Scientist: The target is an HNH endonuclease domain protein from Bacillota: MKGLPWGLYYNEHKDRQDLDPGKLEKEIQRLMGDEDVSKKSGIYEYLLTGKEKLLNIRSFDRRDKLAAYERQGHKCAGCGKEFDFDELQGDHIVPWSKGGKTIAENCQMLCGDCNIKKSNH

The starting binder is a 64-residue minibinder: SNISKDDREFLKEIANIFYRMAKKGKLSEKKKKLMAIFIKILMKRLGASFSDFMEILEEVKAEN

Modelled complex:
Amino acid sequence: MKGLPWGLYYNEHKDRQDLDPGKLEKEIQRLMGDEDVSKKSGIYEYLLTGKEKLLNIRSFDRRDKLAAYERQGHKCAGCGKEFDFDELQGDHIVPWSKGGKTIAENCQMLCGDCNIKKSNH
Amino acid sequence: SNISKDDREFLKEIANIFYRMAKKGKLSEKKKKLMAIFIKILMKRLGASFSDFMEILEEVKAEN
């Protein structure tokens, strides 16, 4: 029965004590309670793979982006050049992976080039 | 057990994800252990019984 190998994994491993279930449970609880994690079903695969995209981290709404745009003087936070609002993208100043929240104070507006540079860094 | 419909659907969604990962056949022993522990933790949180889980597994297998 090719389709049941992980059911066998569950029976074989469900009582194992060689990992720290307490730490794993705390991390799951933390992510379940994180209001910026919009895809809760992605938490388990995220913990197995490290792929942040599985969590669908909440994006800034238009109000937060407009507030950042006005705060930045209608300029990209990375390069300082002036752009129209629709040419800039909302970005976490402190990344979610480093504890940054999707709140107005953590929103900056970046042009495409600066957004790419930050992603590659 | 008296697992809610929403909680059952959530457990099934996780089971489906893990089933597809296992079907690829590239899981380390560490990942297999983690999957088992995650299911145990999730079942505890949801109040799901082992029979609930086995029913869900059969549904996931039938749908894949």

Where do they meet?

Colleague: Mainly along two helical stretches of the target, roughly D18 to M32 and K40 to T49. These offer hydrophobic side chains such as L24, I28, Y44 and L48, bordered by acidic D18, E25 and E45. All structures and outcomes here are computed, not measured.

Scientist: Each mutant is compared with the parent, the best design so far. In binder helix 2, M35 rests against target L48. Tell me what M35->A does to affinity.

Colleague: Lowers it, in the prediction. Alanine hardly reaches L48, and the lost hydrophobic contact probably outweighs a new hydrogen bond from binder K31 to that residue's backbone.

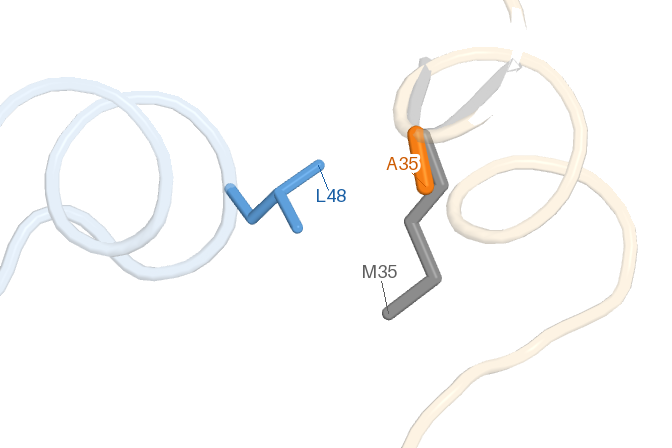
M35->A beside target L48, with the old side chain gray, the new one orange and target residues blue, as in all close-ups. Here and below, any dashes link polar atoms that lie close in one sampled model; the text goes by what most predictions agree on, which may be fewer bonds.

Scientist: Binder K30, in helix 2, has no steady target contact. Does K30->R damage the interface?

Colleague: No, predicted binding benefits greatly, and this becomes the parent. Arginine only grazes target L19, while binder K33 loses its salt bridge to target D18. Further along the helix, contacts form with target W6, Y10 and K14, but the contacts don't explain so large a gain.

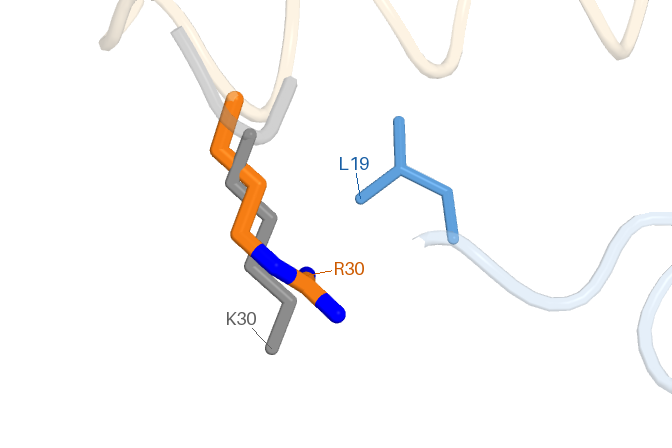
K30->R with target L19.

Scientist: In helix 1, binder I14 lies against target S41 and Y44. Is I14->T harmful or helpful?

Colleague: Harmful, the prediction says. Threonine keeps Y44 but loses S41. Being smaller and more polar, it may cover this patch less well.

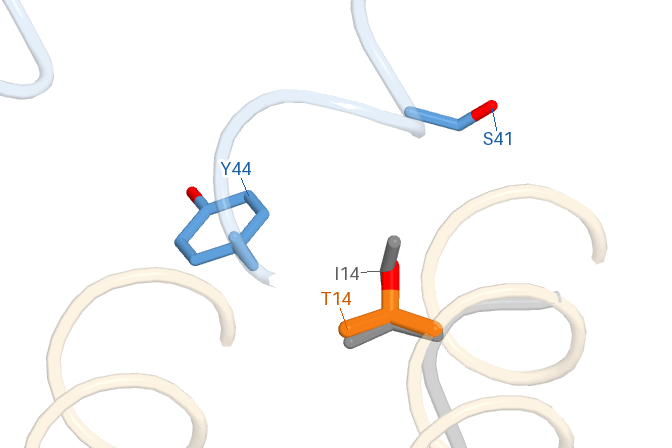
I14->T with target S41 and Y44.

Scientist: Binder R30 grazes target L19, and binder L42, in helix 2, touches target Y44. After R30->I with L42->H, is binding more or less avid?

Colleague: Far less avid, as modelled. The binder has no reliable placement, so there are no contacts to interpret. Removing a charge or putting a polar ring in a hydrophobic spot could each be responsible.

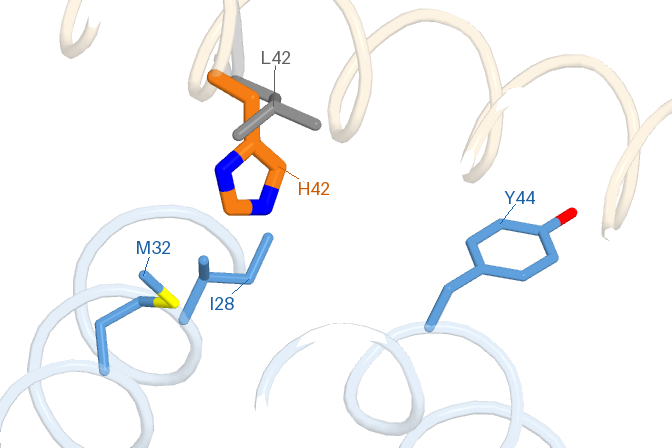
L42->H with target I28, M32 and Y44.

Scientist: Binder I17, in helix 1, touches target E45. Binder F38, in helix 2, sits among target L24, I28, Y44, L47 and L48. What does I17->T with F38->L do to the strength of the complex?

Colleague: Strengthens it, by prediction, and both edits join the parent. T17 still meets E45, and L38 keeps Y44, L47 and L48. Binder R30 gains a salt bridge to target D18, and binder R45 reaches target I28. Leucine may let the helix settle better, or threonine may suit its acidic neighbour; neither edit can be credited alone.

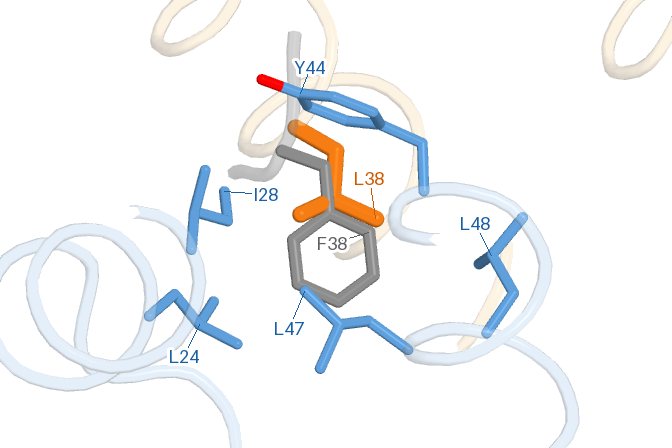
F38->L with target L24, I28, Y44, L47 and L48.

Scientist: Back to binder L42, against target Y44. In which direction does L42->Y push binding?

Colleague: Downward, as computed. Tyrosine keeps Y44 and adds target I28, but binder F10 and F18 lose Y44. The larger ring may disturb how its neighbours gather around that residue.

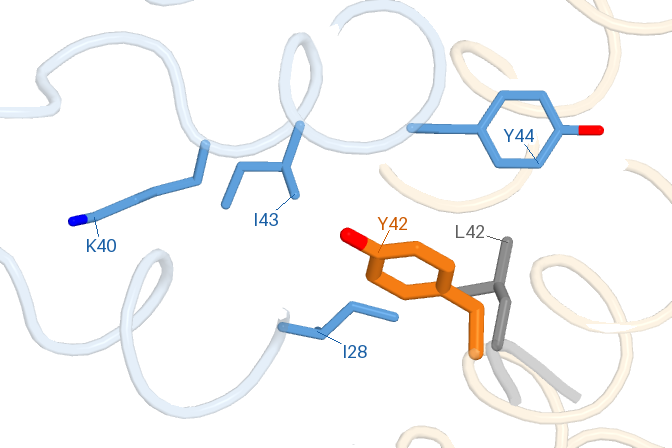
L42->Y with target I28, K40, I43 and Y44.

Scientist: In helix 2, binder I41 touches target L24, E25 and I28, and binder R45 touches I28 too. Tell me what I41->F with R45->W does to affinity.

Colleague: Lowers predicted affinity sharply. The rings meet other target residues, F41 reaching P21 and W45 reaching M32, and binder K44 loses its salt bridge to target E25. Together they may be too bulky for the original fit.

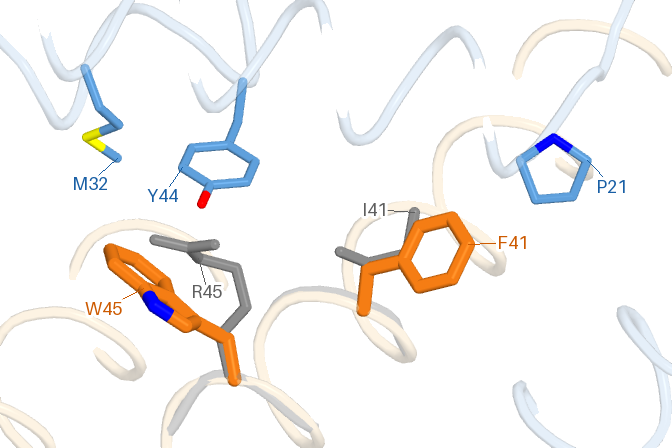
I41->F and R45->W with target P21, M32 and Y44.

Scientist: Binder F18, in helix 1, nestles against target Y44 and L48. Would F18->Y damage the interface?

Colleague: Yes, predicted binding suffers badly. Tyrosine keeps both contacts and hydrogen-bonds to the backbone of Y44, but the binder shifts and its R30 loses the salt bridge to target D18. Accommodating a polar group here seems to cost more than the bond repays.

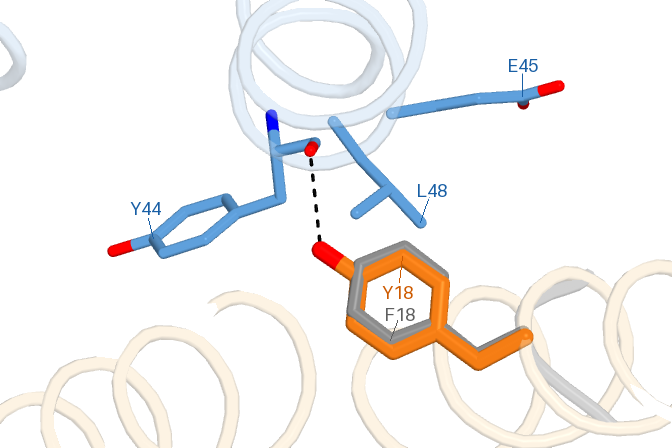
F18->Y with target Y44, E45 and L48.

Scientist: Consider binder I14 again, against target S41 and Y44. Is I14->R harmful or helpful?

Colleague: Neither, in the prediction, so the parent stays. Arginine keeps Y44 and forms a salt bridge with target E45, while binder E13 loses its hydrogen bond to target S41. The new charge pair may offset the losses, a compensation threonine cannot offer.

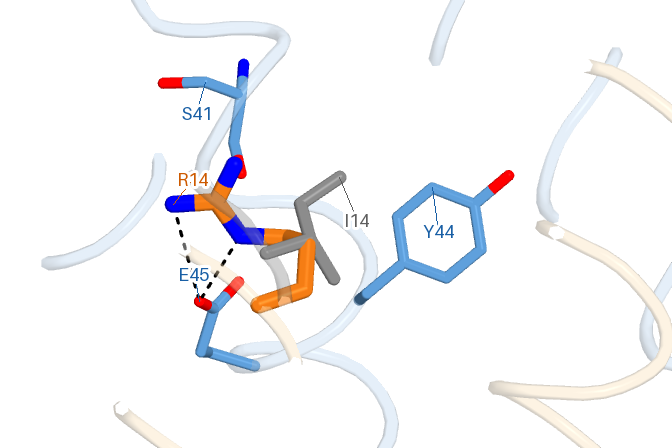
I14->R with target S41, Y44 and E45.

Scientist: Binder I41 meets target L24, E25 and I28, and binder L42 meets target Y44. After I41->H with L42->I, is binding more or less avid?

Colleague: Much less avid, as predicted. I42 keeps Y44, but H41 loses L24, and the salt bridge from binder K44 to target E25 disappears. Histidine may suit this largely hydrophobic patch poorly, though isoleucine's branching could also matter.

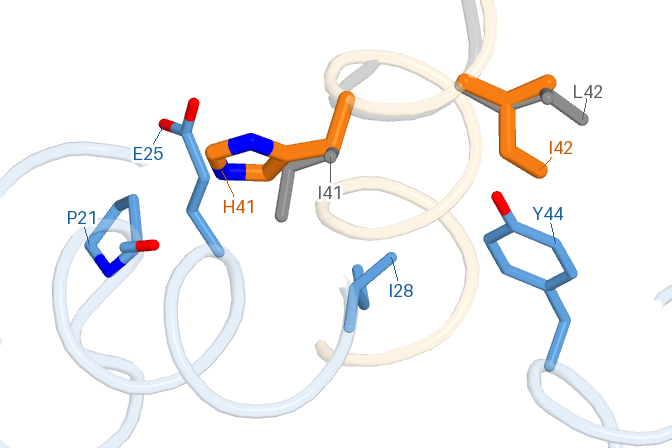
I41->H and L42->I with target P21, E25, I28 and Y44.

Scientist: What does I41->M alone, at that same patch, do to the strength of the complex?

Colleague: Weakens it, as modelled. Methionine holds target L24 and E25 but loses I28, and binder K44's salt bridge goes again. Being hydrophobic is apparently insufficient; isoleucine's compact, branched shape probably matters.

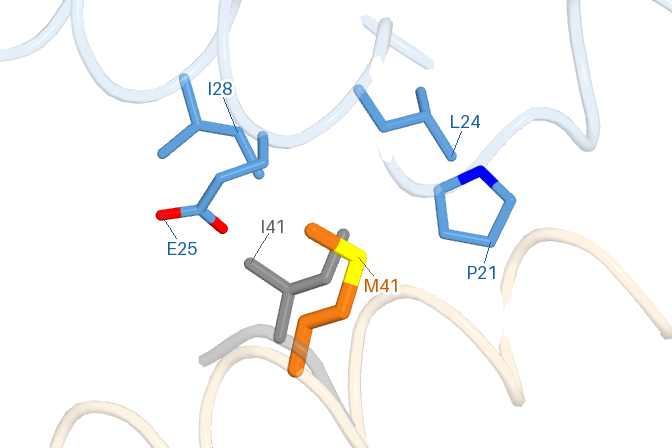
I41->M with target P21, L24, E25 and I28.

Scientist: Binder F18 touches target Y44 and L48, and binder L38 touches both plus L47. In which direction does F18->Q with L38->Y push binding?

Colleague: Steeply downward, in the prediction. The binder shifts and both positions lose L48, although Q18 hydrogen-bonds to Y44 and Y38 reaches target I28. Polar groups probably fit badly in this hydrophobic centre, but the two effects can't be separated.

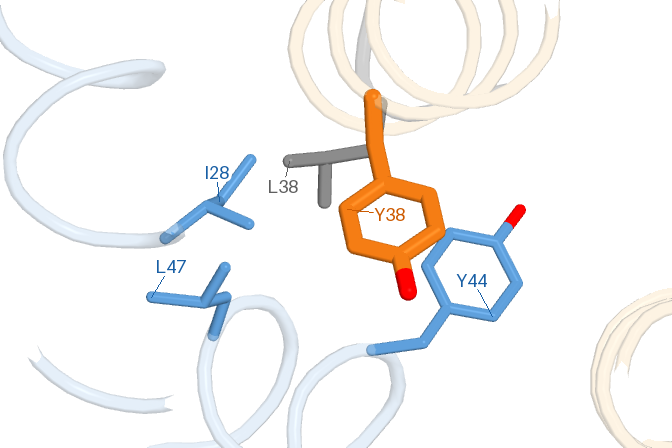
L38->Y with target I28, Y44 and L47.

Scientist: In helix 2, binder L34 touches target L19, L24 and L48, while binder I41 spans target L24, E25 and I28. Tell me what L34->M with I41->A does to affinity.

Colleague: Lowers it, as computed. M34 loses L19, and A41 merely brushes E25 and I28. Either change could leave the target's hydrophobic surface less well covered.

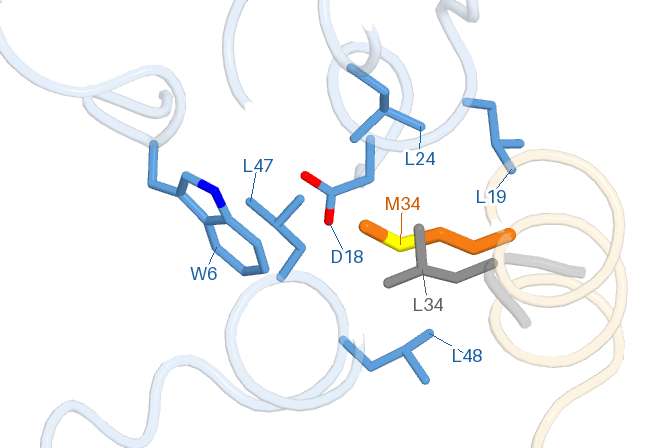
L34->M with target W6, D18, L19, L24, L47 and L48.

Scientist: Binder E13, in helix 1, hydrogen-bonds to target S41, and binder L38 sits against target Y44, L47 and L48. Does E13->V with L38->Y damage the interface?

Colleague: Yes, predicted binding suffers severely, and no trustworthy arrangement emerges. Valine's side chain cannot make that hydrogen bond. Both mutants carrying Y38 fare very poorly, which casts suspicion on it, but each has another edit.

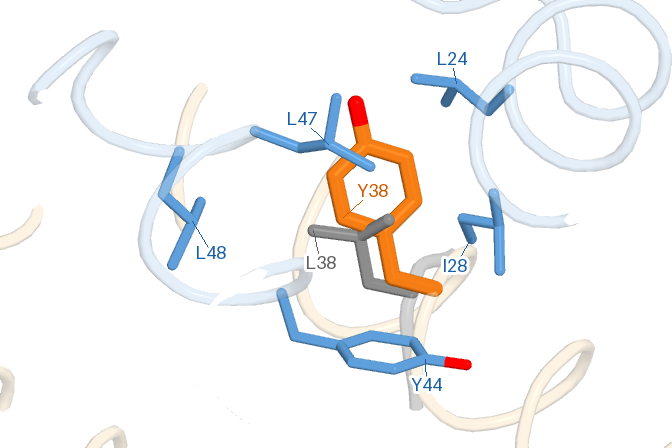
L38->Y with target L24, I28, Y44, L47 and L48.

Scientist: Binder R45 leans on target I28. Is R45->Q harmful or helpful?

Colleague: Neither, by prediction, and the parent stands. Glutamine exchanges I28 for a hydrogen bond to target Y44, and binder F10 regains target M32. The trade looks even, suggesting the positive charge is dispensable here.

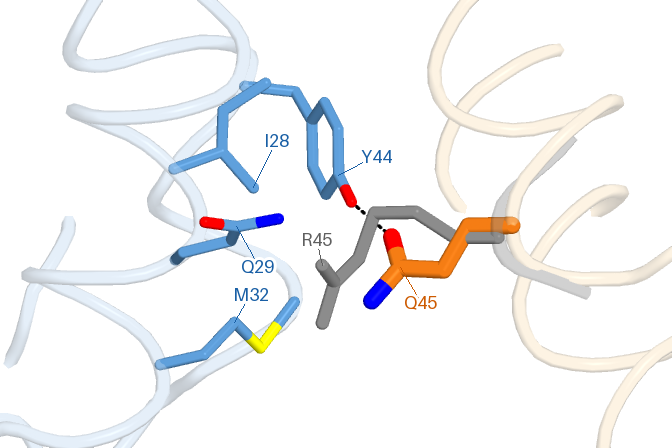
R45->Q with target I28, Q29, M32 and Y44.

Scientist: Return to binder M35, against target L48. After M35->F, is binding more or less avid?

Colleague: Far less avid, as modelled. Phenylalanine still touches L48, but the binder moves, and helix 1 loses contacts with target K40 and S41. With alanine apparently too short and this ring perhaps too bulky, the position seems to suit a flexible chain of intermediate size.

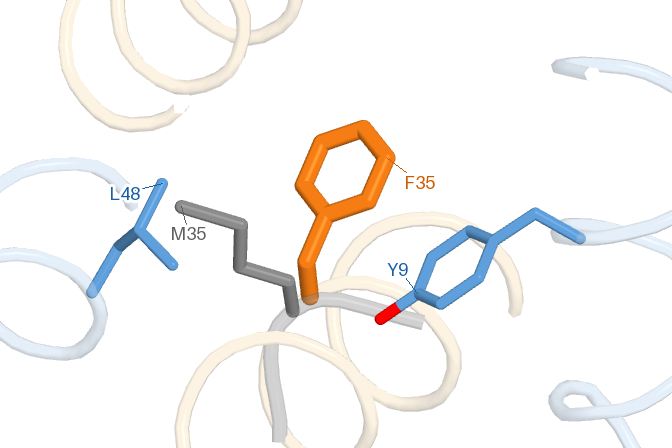
M35->F with target Y9 and L48.

Scientist: Which design is best overall?

Colleague: The one carrying K30->R, I17->T and F38->L. Its modelled interface is confident, and it is predicted to bind far better than the start: SNISKDDREFLKEIANTFYRMAKKGKLSERKKKLMAILIKILMKRLGASFSDFMEILEEVKAEN

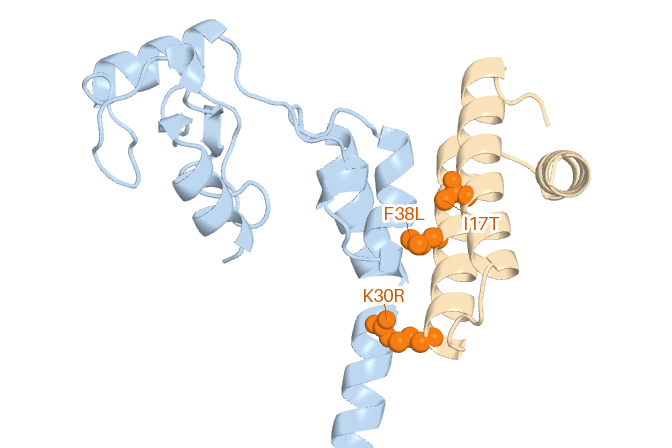
The final complex, with the target pale blue, the binder pale orange and side chains that differ from the start as orange spheres.

Scientist: So what does this target want from a binder?

Colleague: The predictions favor closely fitted hydrophobic side chains over target L24, I28, Y44, L47 and L48. On the binder, that means phenylalanine at 18, methionine at 35, isoleucine at 41 and leucine at 42. Leucines at 34 and 38 belong to the same surface, though their support comes from paired edits. Binder F10 and I14 help cover target S41 and Y44.

Around that centre, they favor arginine at binder 30, which ends up paired with target D18. The best design also sets binder K44 against target E25, E13 against target S41 and T17 against target E45. There is some freedom at the rim, where binder position 14 accepts arginine and position 45 glutamine.

They disfavor shortening binder 14 or 35, larger rings at 35 or 42, and polar groups at 18. Every mutant replacing I41 or introducing Y38 also fares worse, though mostly with a second edit. A new hydrogen bond is not expected to make up for disturbing the hydrophobic fit.